# An antibody interface with L antigen family member 3

The target was L antigen family member 3 from Bdelloidea, the bdelloid rotifers. Its binding site was a largely helical surface with adjoining loops, where hydrophobic side chains lay among acidic and basic ones. The binder was an antibody Fv, the paired variable domains of a heavy and a light chain.

Target sequence: MDFACELNIPLLTTRHAEIVYNTVRIDREPKKNVQRIEKLNNNVLNVRFEAEEAKFIRVAVESYLEKINSILRTIQRFDPNL

Starting Fv: VH: QVQLQESGPGLVKPSETLSLTCTVSGFSVSFQLYHWVRQAPGKGLEWLGVISTRGSTKYNTPFTSRLTISVDTSKNQFSLKLSSVTAADTAVYYCARLIYIGLDHWGQGTLVTVSS VL: EIVLTQSPDFQSVTPKEKVTITCRASQSVGRYLHWYQQKPDQSPKLLIKHAKTLESGIPSRFSGSGSGTDFTLTINSLEAEDAATYYCQQFDDPPVTFGQGTKLEIK

Modelled complex:
Amino acid sequence: MDFACELNIPLLTTRHAEIVYNTVRIDREPKKNVQRIEKLNNNVLNVRFEAEEAKFIRVAVESYLEKINSILRTIQRFDPNL
Amino acid sequence: QVQLQESGPGLVKPSETLSLTCTVSGFSVSFQLYHWVRQAPGKGLEWLGVISTRGSTKYNTPFTSRLTISVDTSKNQFSLKLSSVTAADTAVYYCARLIYIGLDHWGQGTLVTVSS
Amino acid sequence: EIVLTQSPDFQSVTPKEKVTITCRASQSVGRYLHWYQQKPDQSPKLLIKHAKTLESGIPSRFSGSGSGTDFTLTINSLEAEDAATYYCQQFDDPPVTFGQGTKLEIK
Repeated sequence: MDFACELNIPLLTTRHAEIVYNTVRIDREPKKNVQRIEKLNNNVLNVRFEAEEAKFIRVAVESYLEKINSILRTIQRFDPNL
Repeated sequence: QVQLQESGPGLVKPSETLSLTCTVSGFSVSFQLYHWVRQAPGKGLEWLGVISTRGSTKYNTPFTSRLTISVDTSKNQFSLKLSSVTAADTAVYYCARLIYIGLDHWGQGTLVTVSS
Repeated sequence: EIVLTQSPDFQSVTPKEKVTITCRASQSVGRYLHWYQQKPDQSPKLLIKHAKTLESGIPSRFSGSGSGTDFTLTINSLEAEDAATYYCQQFDDPPVTFGQGTKLEIK
């Protein structure tokens, strides 16, 4: 794979990190042009994207971050004392 | 595939408690919001409240004194109790799920009639 | 509480026409405005999420636009199966609220 992007996303608590991690993994759709590998270490979500072209990584990262933002906002609005 | 199914009595007497259960089948996630929404015959949709898988609740203002929503994660169920019902509480009751955005899965709905 | 006001309440339409339904929020909801379709004796069905994103399996003749307080649902070429009641809904802040609904009928 000629291109990679690695994100370390610190979340507010270990519980928030677990929810985000489990939620994004359940809604995973296989994509032939991008590999996505997630690891959870305490409250930090590590994700690595690998692809043959940078544009596939850009699209995947944008979609991934939008999902995380939606999950976090939903928690904040409806269960803020999580 | 996730499915939601409402169950409970279709007829409730005035002043009694309406009690419904929603059973969730298919994949479960560690955090979901489960909603109750009702629709009186010929009327629009009215949100009743929500419960998270952790048990955190929020209720629509008119119902705060009469409504209790609870969850039993071991049975993949959440339930609604509405006390002191009147004919105005006659409606189709829906349970619905949210993971990130929008109520993406709805039960089929169950009609509850409040009548003597 | 955020009030959502739809317009019109009812519209009788001819197949192949373009139909526009509006939803106005009493305060900004950003993009957290969703559209549902409800056919008689059926549960509501999510059509559009985040103002403009079509839910999977929804025909491309449906589109959504807007942000903040003013939102529009458009059906570009109405089909007979689109006769239904349409609701907007906000998830920006509890309590969750719906618009009063817009009923579309076929002439």

All complexes here were modeled, and every binding outcome was a prediction drawn from them, not a measurement. Antibody residues carry H: for the heavy chain or L: for the light chain, while target residues have no prefix. Numbering runs sequentially along each chain instead of following an antibody convention.

At the start, the heavy chain's complementarity-determining regions (CDRs) gathered around Phe78 and Asp79, with H:Tyr100 reaching Thr23, Asp27, Ile71 and Thr74. The light chain met Arg73, Arg77 and Phe78. Each mutant was made from, and compared with, the working design, meaning the best design up to that point.

## The heavy chain around Asp79

Mutating H:arginine 54 to leucine left predicted affinity about the same. In CDR-H2, the arginine had formed a salt bridge with Asp79 and rested against Leu82. Leucine kept only the nonpolar contact, suggesting that the salt bridge was dispensable or that small gains elsewhere offset it. The mutation was not kept.

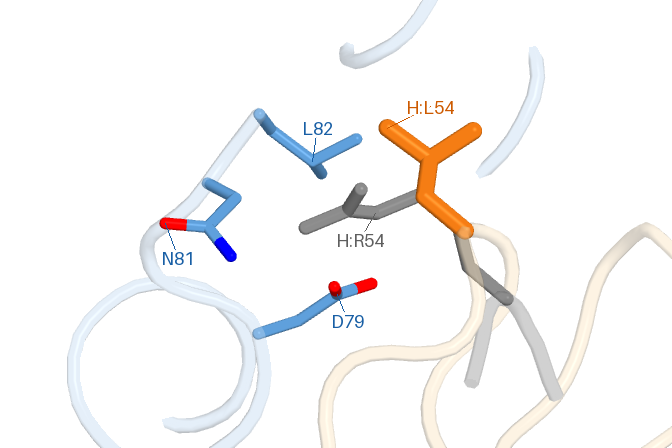
H:arginine 54 to leucine beside Asp79, Asn81 and Leu82, with the old side chain gray, the new one orange and target residues blue. These views use one predicted model apiece and draw its polar contacts as dashes; the text counts only contacts that most of the models share.

Changing H:phenylalanine 31 to arginine was predicted to boost binding, and this mutant became the working design. The phenylalanine, in CDR-H1, had lain against Ile19, Ile75 and Asp79, whereas arginine only grazed Asn22. Asp79 lost its salt bridge with H:Arg54 but gained a hydrogen bond from H:Thr53 and contact with H:Leu33. The new side chain's own contacts did not explain the gain, though this rearrangement may have contributed.

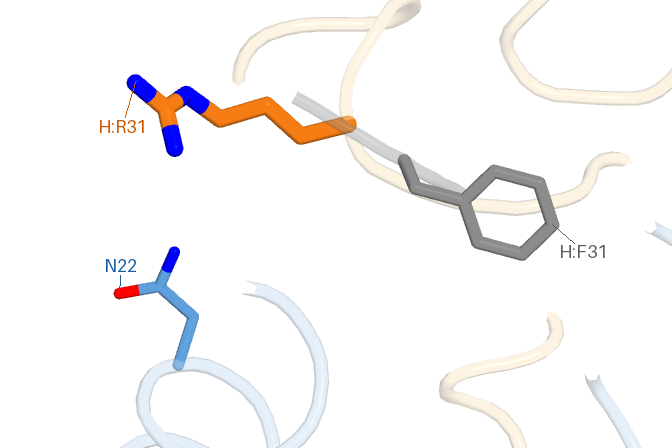
H:phenylalanine 31 to arginine near Asn22, with the old binder superimposed on the new pose.

## CDR-H3 and CDR-L3

Predicted affinity decreased when H:isoleucine 99 to valine was paired with L:proline 94 to glutamine. The shorter valine gave up contacts with Ile26 and Asp27 and scarcely reached Thr23. Glutamine retained proline's contact with Phe78 and added a hydrogen bond to the Arg77 backbone. Lost hydrophobic contact or a more flexible CDR-L3 could have been responsible, but neither mutation was examined alone.

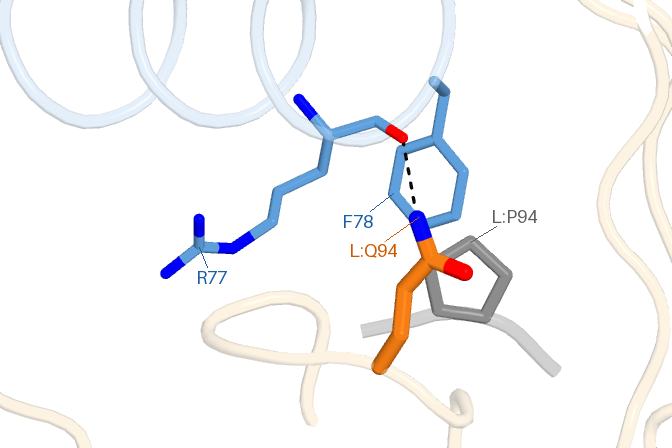
L:proline 94 to glutamine beside Arg77 and Phe78.

A mutant combining H:arginine 97 to tyrosine with H:tyrosine 100 to valine came out behind in the prediction. Either residue at H:97 merely brushed Ile26. In the working design, H:Tyr100 had contacted Ile19, Ile71, Thr74 and Ile75, with a hydrogen bond to Asp79 and another from its backbone to Thr74. Valine reached only Lys67. Removing so well seated a ring was a plausible cost, although the other mutation may have shared the blame.

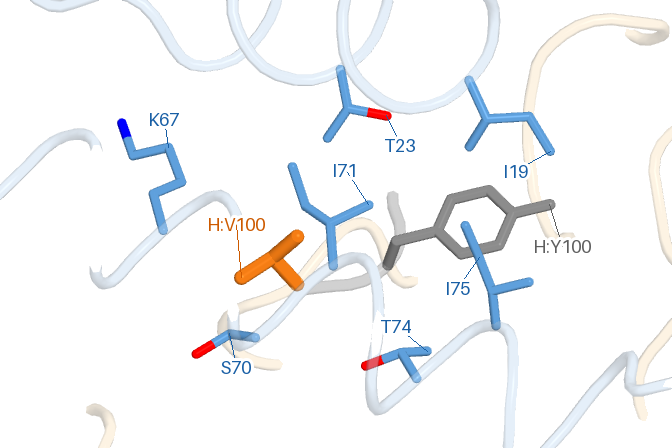
H:tyrosine 100 to valine, with Ile19, Lys67, Ile71, Thr74 and Ile75 among the residues drawn.

## Polar contacts near Asp79 and Asp27

The mutation of H:threonine 53 to valine was predicted to be harmful. Threonine had hydrogen-bonded to Asp79 from CDR-H2, while valine made only glancing contact with Arg15. Because the two side chains are similar in size and branching, the missing hydroxyl was the likely cause.

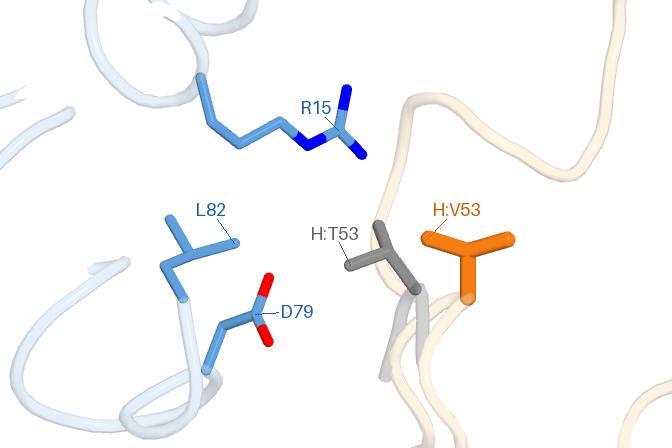
H:threonine 53 to valine near Arg15, Asp79 and Leu82.

In the framework, L:lysine 49 to arginine was predicted to diminish binding. Lysine had formed a salt bridge with Asp27. Arginine bridged to both Asp27 and Glu29, but also brought its positive charge close to Lys67. That repulsion may have outweighed the added attraction, since a charged group feels all its neighbors.

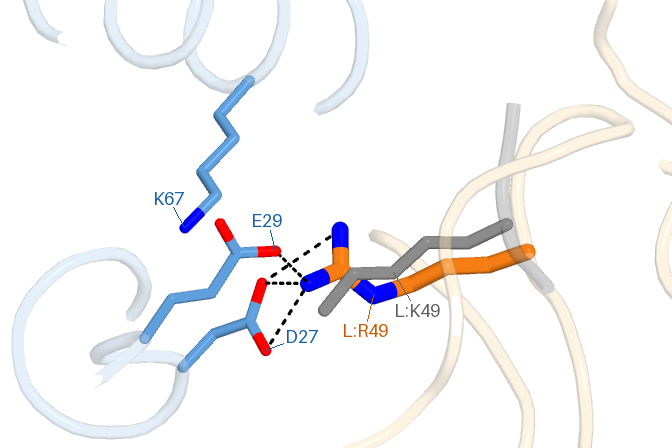
L:lysine 49 to arginine among Asp27, Glu29 and Lys67.

With H:arginine 97 to methionine, predicted affinity decreased. Arginine, at the base of CDR-H3, had only skimmed Ile26, and methionine made no lasting contact. Elsewhere, L:His50 lost contact with Ser70. Direct contacts explained little, so arginine may have helped shape the loop, an idea also consistent with the earlier mutant carrying tyrosine here.

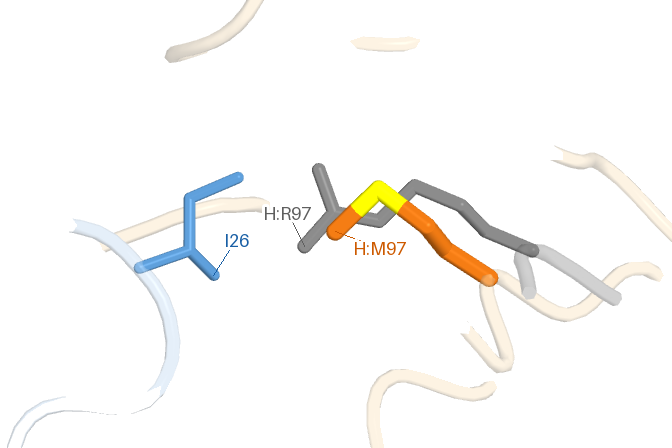
H:arginine 97 to methionine beside Ile26.

Changing H:arginine 54 to serine was predicted to be harmless but brought no advantage, and it was not retained. In this background, arginine sat near the similarly charged Arg15, whereas serine hydrogen-bonded to Asp79. The exchange looked chemically favorable, yet together with the leucine mutant it suggested a position largely indifferent to its side chain.

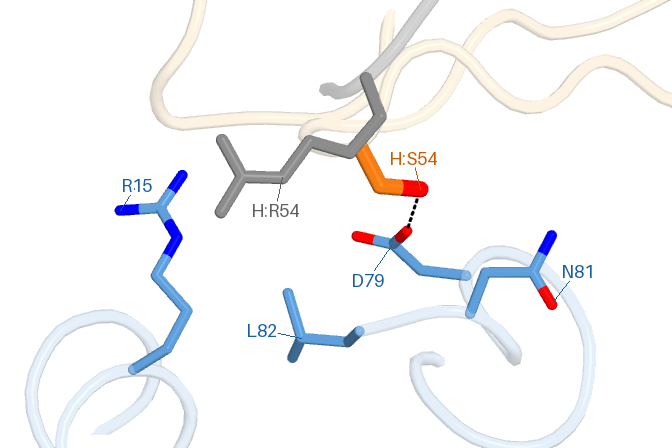
H:arginine 54 to serine with Arg15, Asp79, Asn81 and Leu82.

Together, H:serine 52 to aspartate and H:tyrosine 100 to histidine produced a large decrease in predicted affinity. Serine had lain against Asp79, and tyrosine against the patch around Ile71 and Thr74. The mutant could not be placed reliably on the target, so its contacts were unknown. An acid beside Asp79 and a smaller, more polar ring were both plausible liabilities, but their effects could not be separated.

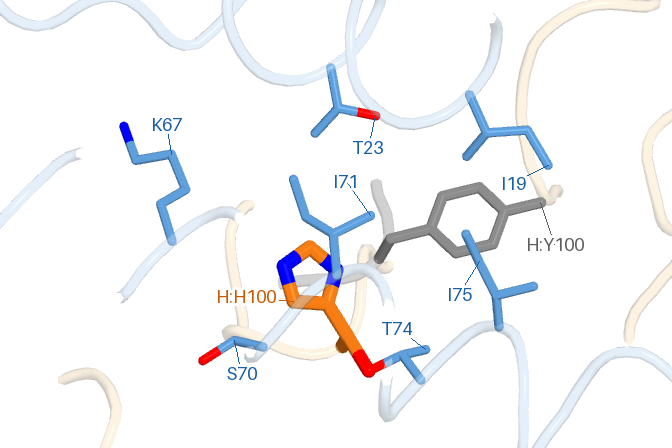
H:tyrosine 100 to histidine, shown with residues including Thr23, Lys67, Ile71 and Thr74.

## The surroundings of Arg77 and Phe78

The pairing of H:arginine 31 to phenylalanine with H:leucine 98 to methionine came out ahead in the prediction, and both mutations entered the working design. Phenylalanine traded arginine's faint touch on Asn22 for the original contacts with Ile19, Ile75 and Asp79, and H:Arg54 regained its salt bridge. In CDR-H3, leucine had hardly reached Thr74, and methionine had no consistent target partner.

This mutant differed from the starting Fv only by H:Met98, yet it outranked a design that had already surpassed the start. Methionine therefore accounted for the predicted gain over the start, perhaps by influencing the loop, as its own contacts offered no explanation.

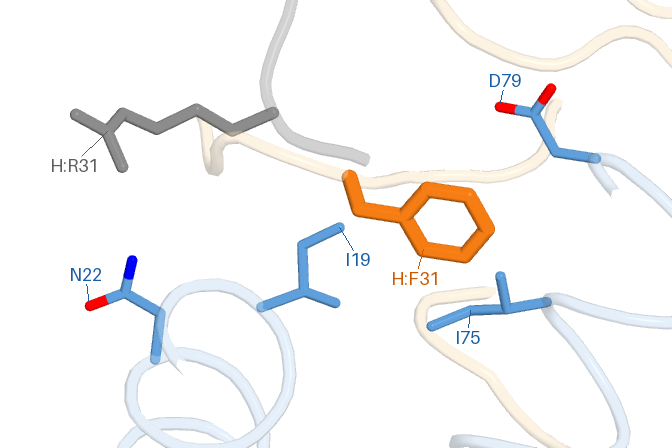
H:arginine 31 to phenylalanine with Ile19, Asn22, Ile75 and Asp79.

Combining H:leucine 33 to isoleucine with L:aspartate 92 to glutamate was predicted to diminish binding. Both residues at H:33 contacted Phe78. The longer acid in CDR-L3 kept the salt bridge with Arg73 and added one with Arg77, but lost the backbone hydrogen bond to Arg73. Meanwhile H:Phe31 left Ile19 and Ile75, and H:Val29 left Ile26. These conservative substitutions may together have cost more in hydrophobic contact than they gained in polar contact.

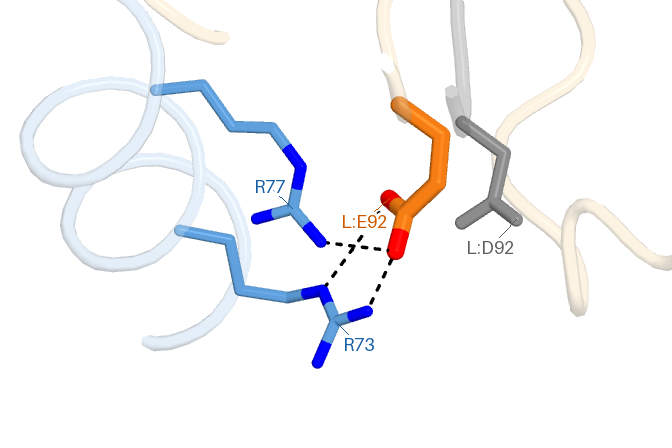
L:aspartate 92 to glutamate beside Arg73 and Arg77.

Predicted affinity was essentially unchanged by H:lysine 58 to arginine together with L:threonine 53 to valine, and neither was carried forward. In CDR-H2, arginine exchanged lysine's contact with Phe78 for a hydrogen bond to the Arg77 backbone, possibly an even trade. In CDR-L2, threonine and valine alike stayed at the fringe of Glu29.

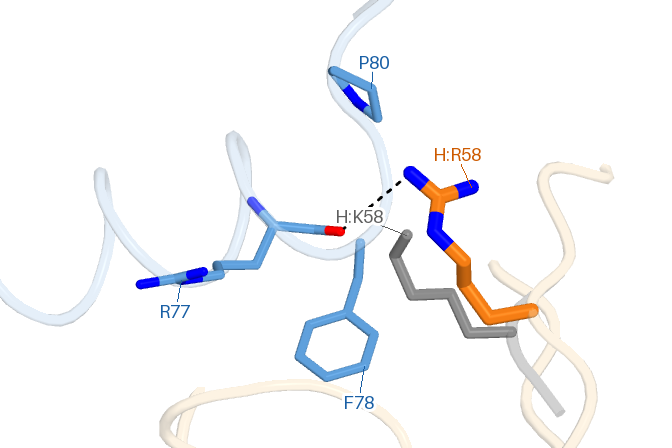
H:lysine 58 to arginine near Arg77, Phe78 and Pro80.

## The light chain and neighboring CDR-H3

Mutating L:glutamate 55 to histidine was predicted to be neutral, leaving the working design as it was. This CDR-L2 glutamate had been close to the negative charge of Asp27, while histidine had no persistent contact. Any repulsion relieved was probably weak.

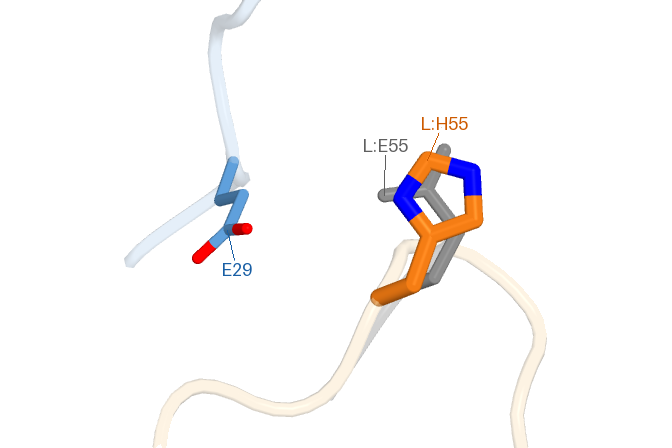
L:glutamate 55 to histidine near Glu29.

The double mutation of H:tyrosine 100 to glutamate and L:proline 94 to methionine was predicted to be harmful. Tyrosine had by now spanned Thr23, Asp27, Lys67, Ser70, Ile71 and Thr74, hydrogen-bonding to Asp27. Glutamate retained only the Lys67 and Ile71 contacts and the backbone hydrogen bond to Thr74. Methionine met Phe78 as proline had. The contacts pointed toward the lost ring, although replacing the rigid proline could also have mattered.

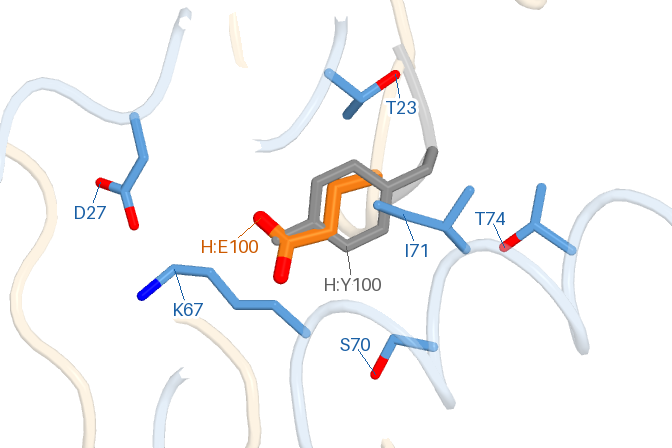
H:tyrosine 100 to glutamate with Thr23, Asp27, Lys67, Ser70, Ile71 and Thr74.

With L:phenylalanine 91 to serine, predicted affinity increased, and the mutant became the working design. The CDR-L3 phenylalanine had pressed against Phe78, which serine only just reached. However, H:Met98 now contacted Phe78, L:Pro94 met Arg77, and H:Ser56 hydrogen-bonded to Asp79. Removing a bulky ring apparently allowed the surrounding loops to fit the target more closely.

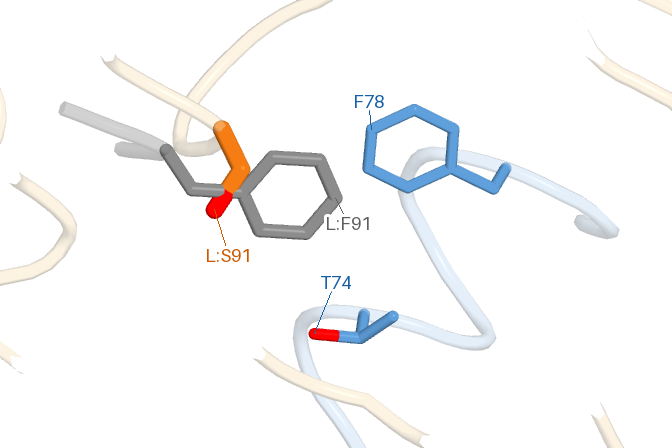
L:phenylalanine 91 to serine beside Thr74 and Phe78.

Changing L:serine 91 to aspartate came out level in the prediction, so serine stayed. Aspartate made fuller contact with Phe78, and L:Asp92 gained a backbone hydrogen bond to Arg73. The similar showing of two small residues suggested that size mattered more than charge here.

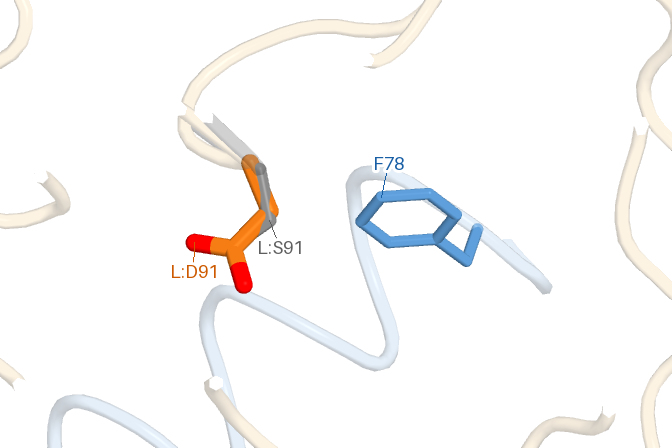
L:serine 91 to aspartate beside Phe78.

## The interface as a whole

The best design carried H:leucine 98 to methionine and L:phenylalanine 91 to serine. It came out far ahead of the start in the prediction, with a confidently modeled interface.

Final Fv: VH: QVQLQESGPGLVKPSETLSLTCTVSGFSVSFQLYHWVRQAPGKGLEWLGVISTRGSTKYNTPFTSRLTISVDTSKNQFSLKLSSVTAADTAVYYCARMIYIGLDHWGQGTLVTVSS VL: EIVLTQSPDFQSVTPKEKVTITCRASQSVGRYLHWYQQKPDQSPKLLIKHAKTLESGIPSRFSGSGSGTDFTLTINSLEAEDAATYYCQQSDDPPVTFGQGTKLEIK

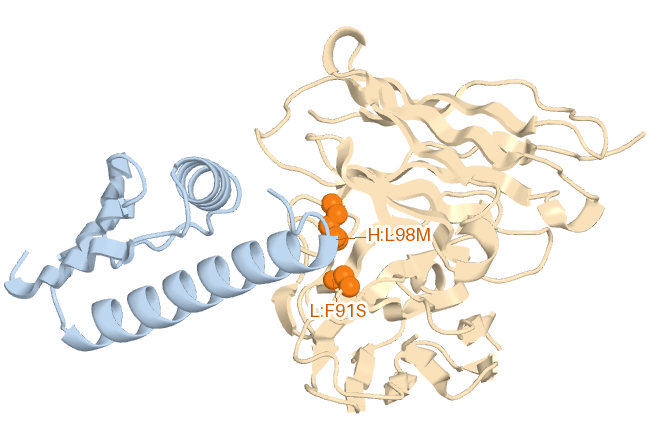
The whole final complex, with the target pale blue, the binder pale orange and side chains that differ from the start as orange spheres.

The predictions favored a nonpolar but uncrowded enclosure for Phe78, formed by H:Leu33, H:Val50, H:Met98, L:Pro94 and L:Val96 with H:Lys58 alongside. Methionine was preferred to leucine at H:98, and a small residue to phenylalanine at L:91. They also favored keeping H:Tyr100, whose ring covered the surface around Ile71 while it hydrogen-bonded to Asp27. Every mutant lacking this tyrosine or L:Pro94 fell behind, though always with a second mutation present.

Around that center, the favored design matched charges, with L:Asp92 and L:Asp93 facing Arg73 and Arg77, L:Arg31 facing Glu66, and L:Lys49 facing Asp27. The small hydroxyl side chains of H:Ser52 and H:Ser56 served Asp79. Position H:54 was tolerant, and H:31 did not require a ring, although arginine there was never combined with H:Met98.

The predictions argued against arginine at L:49, replacing H:Arg97, and removing the H:Thr53 hydroxyl where it reached Asp79. With less certainty, because the mutations came in pairs, they also disfavored an acid at H:52, a shorter side chain at H:99, and reshaping H:Leu33 and L:Asp92.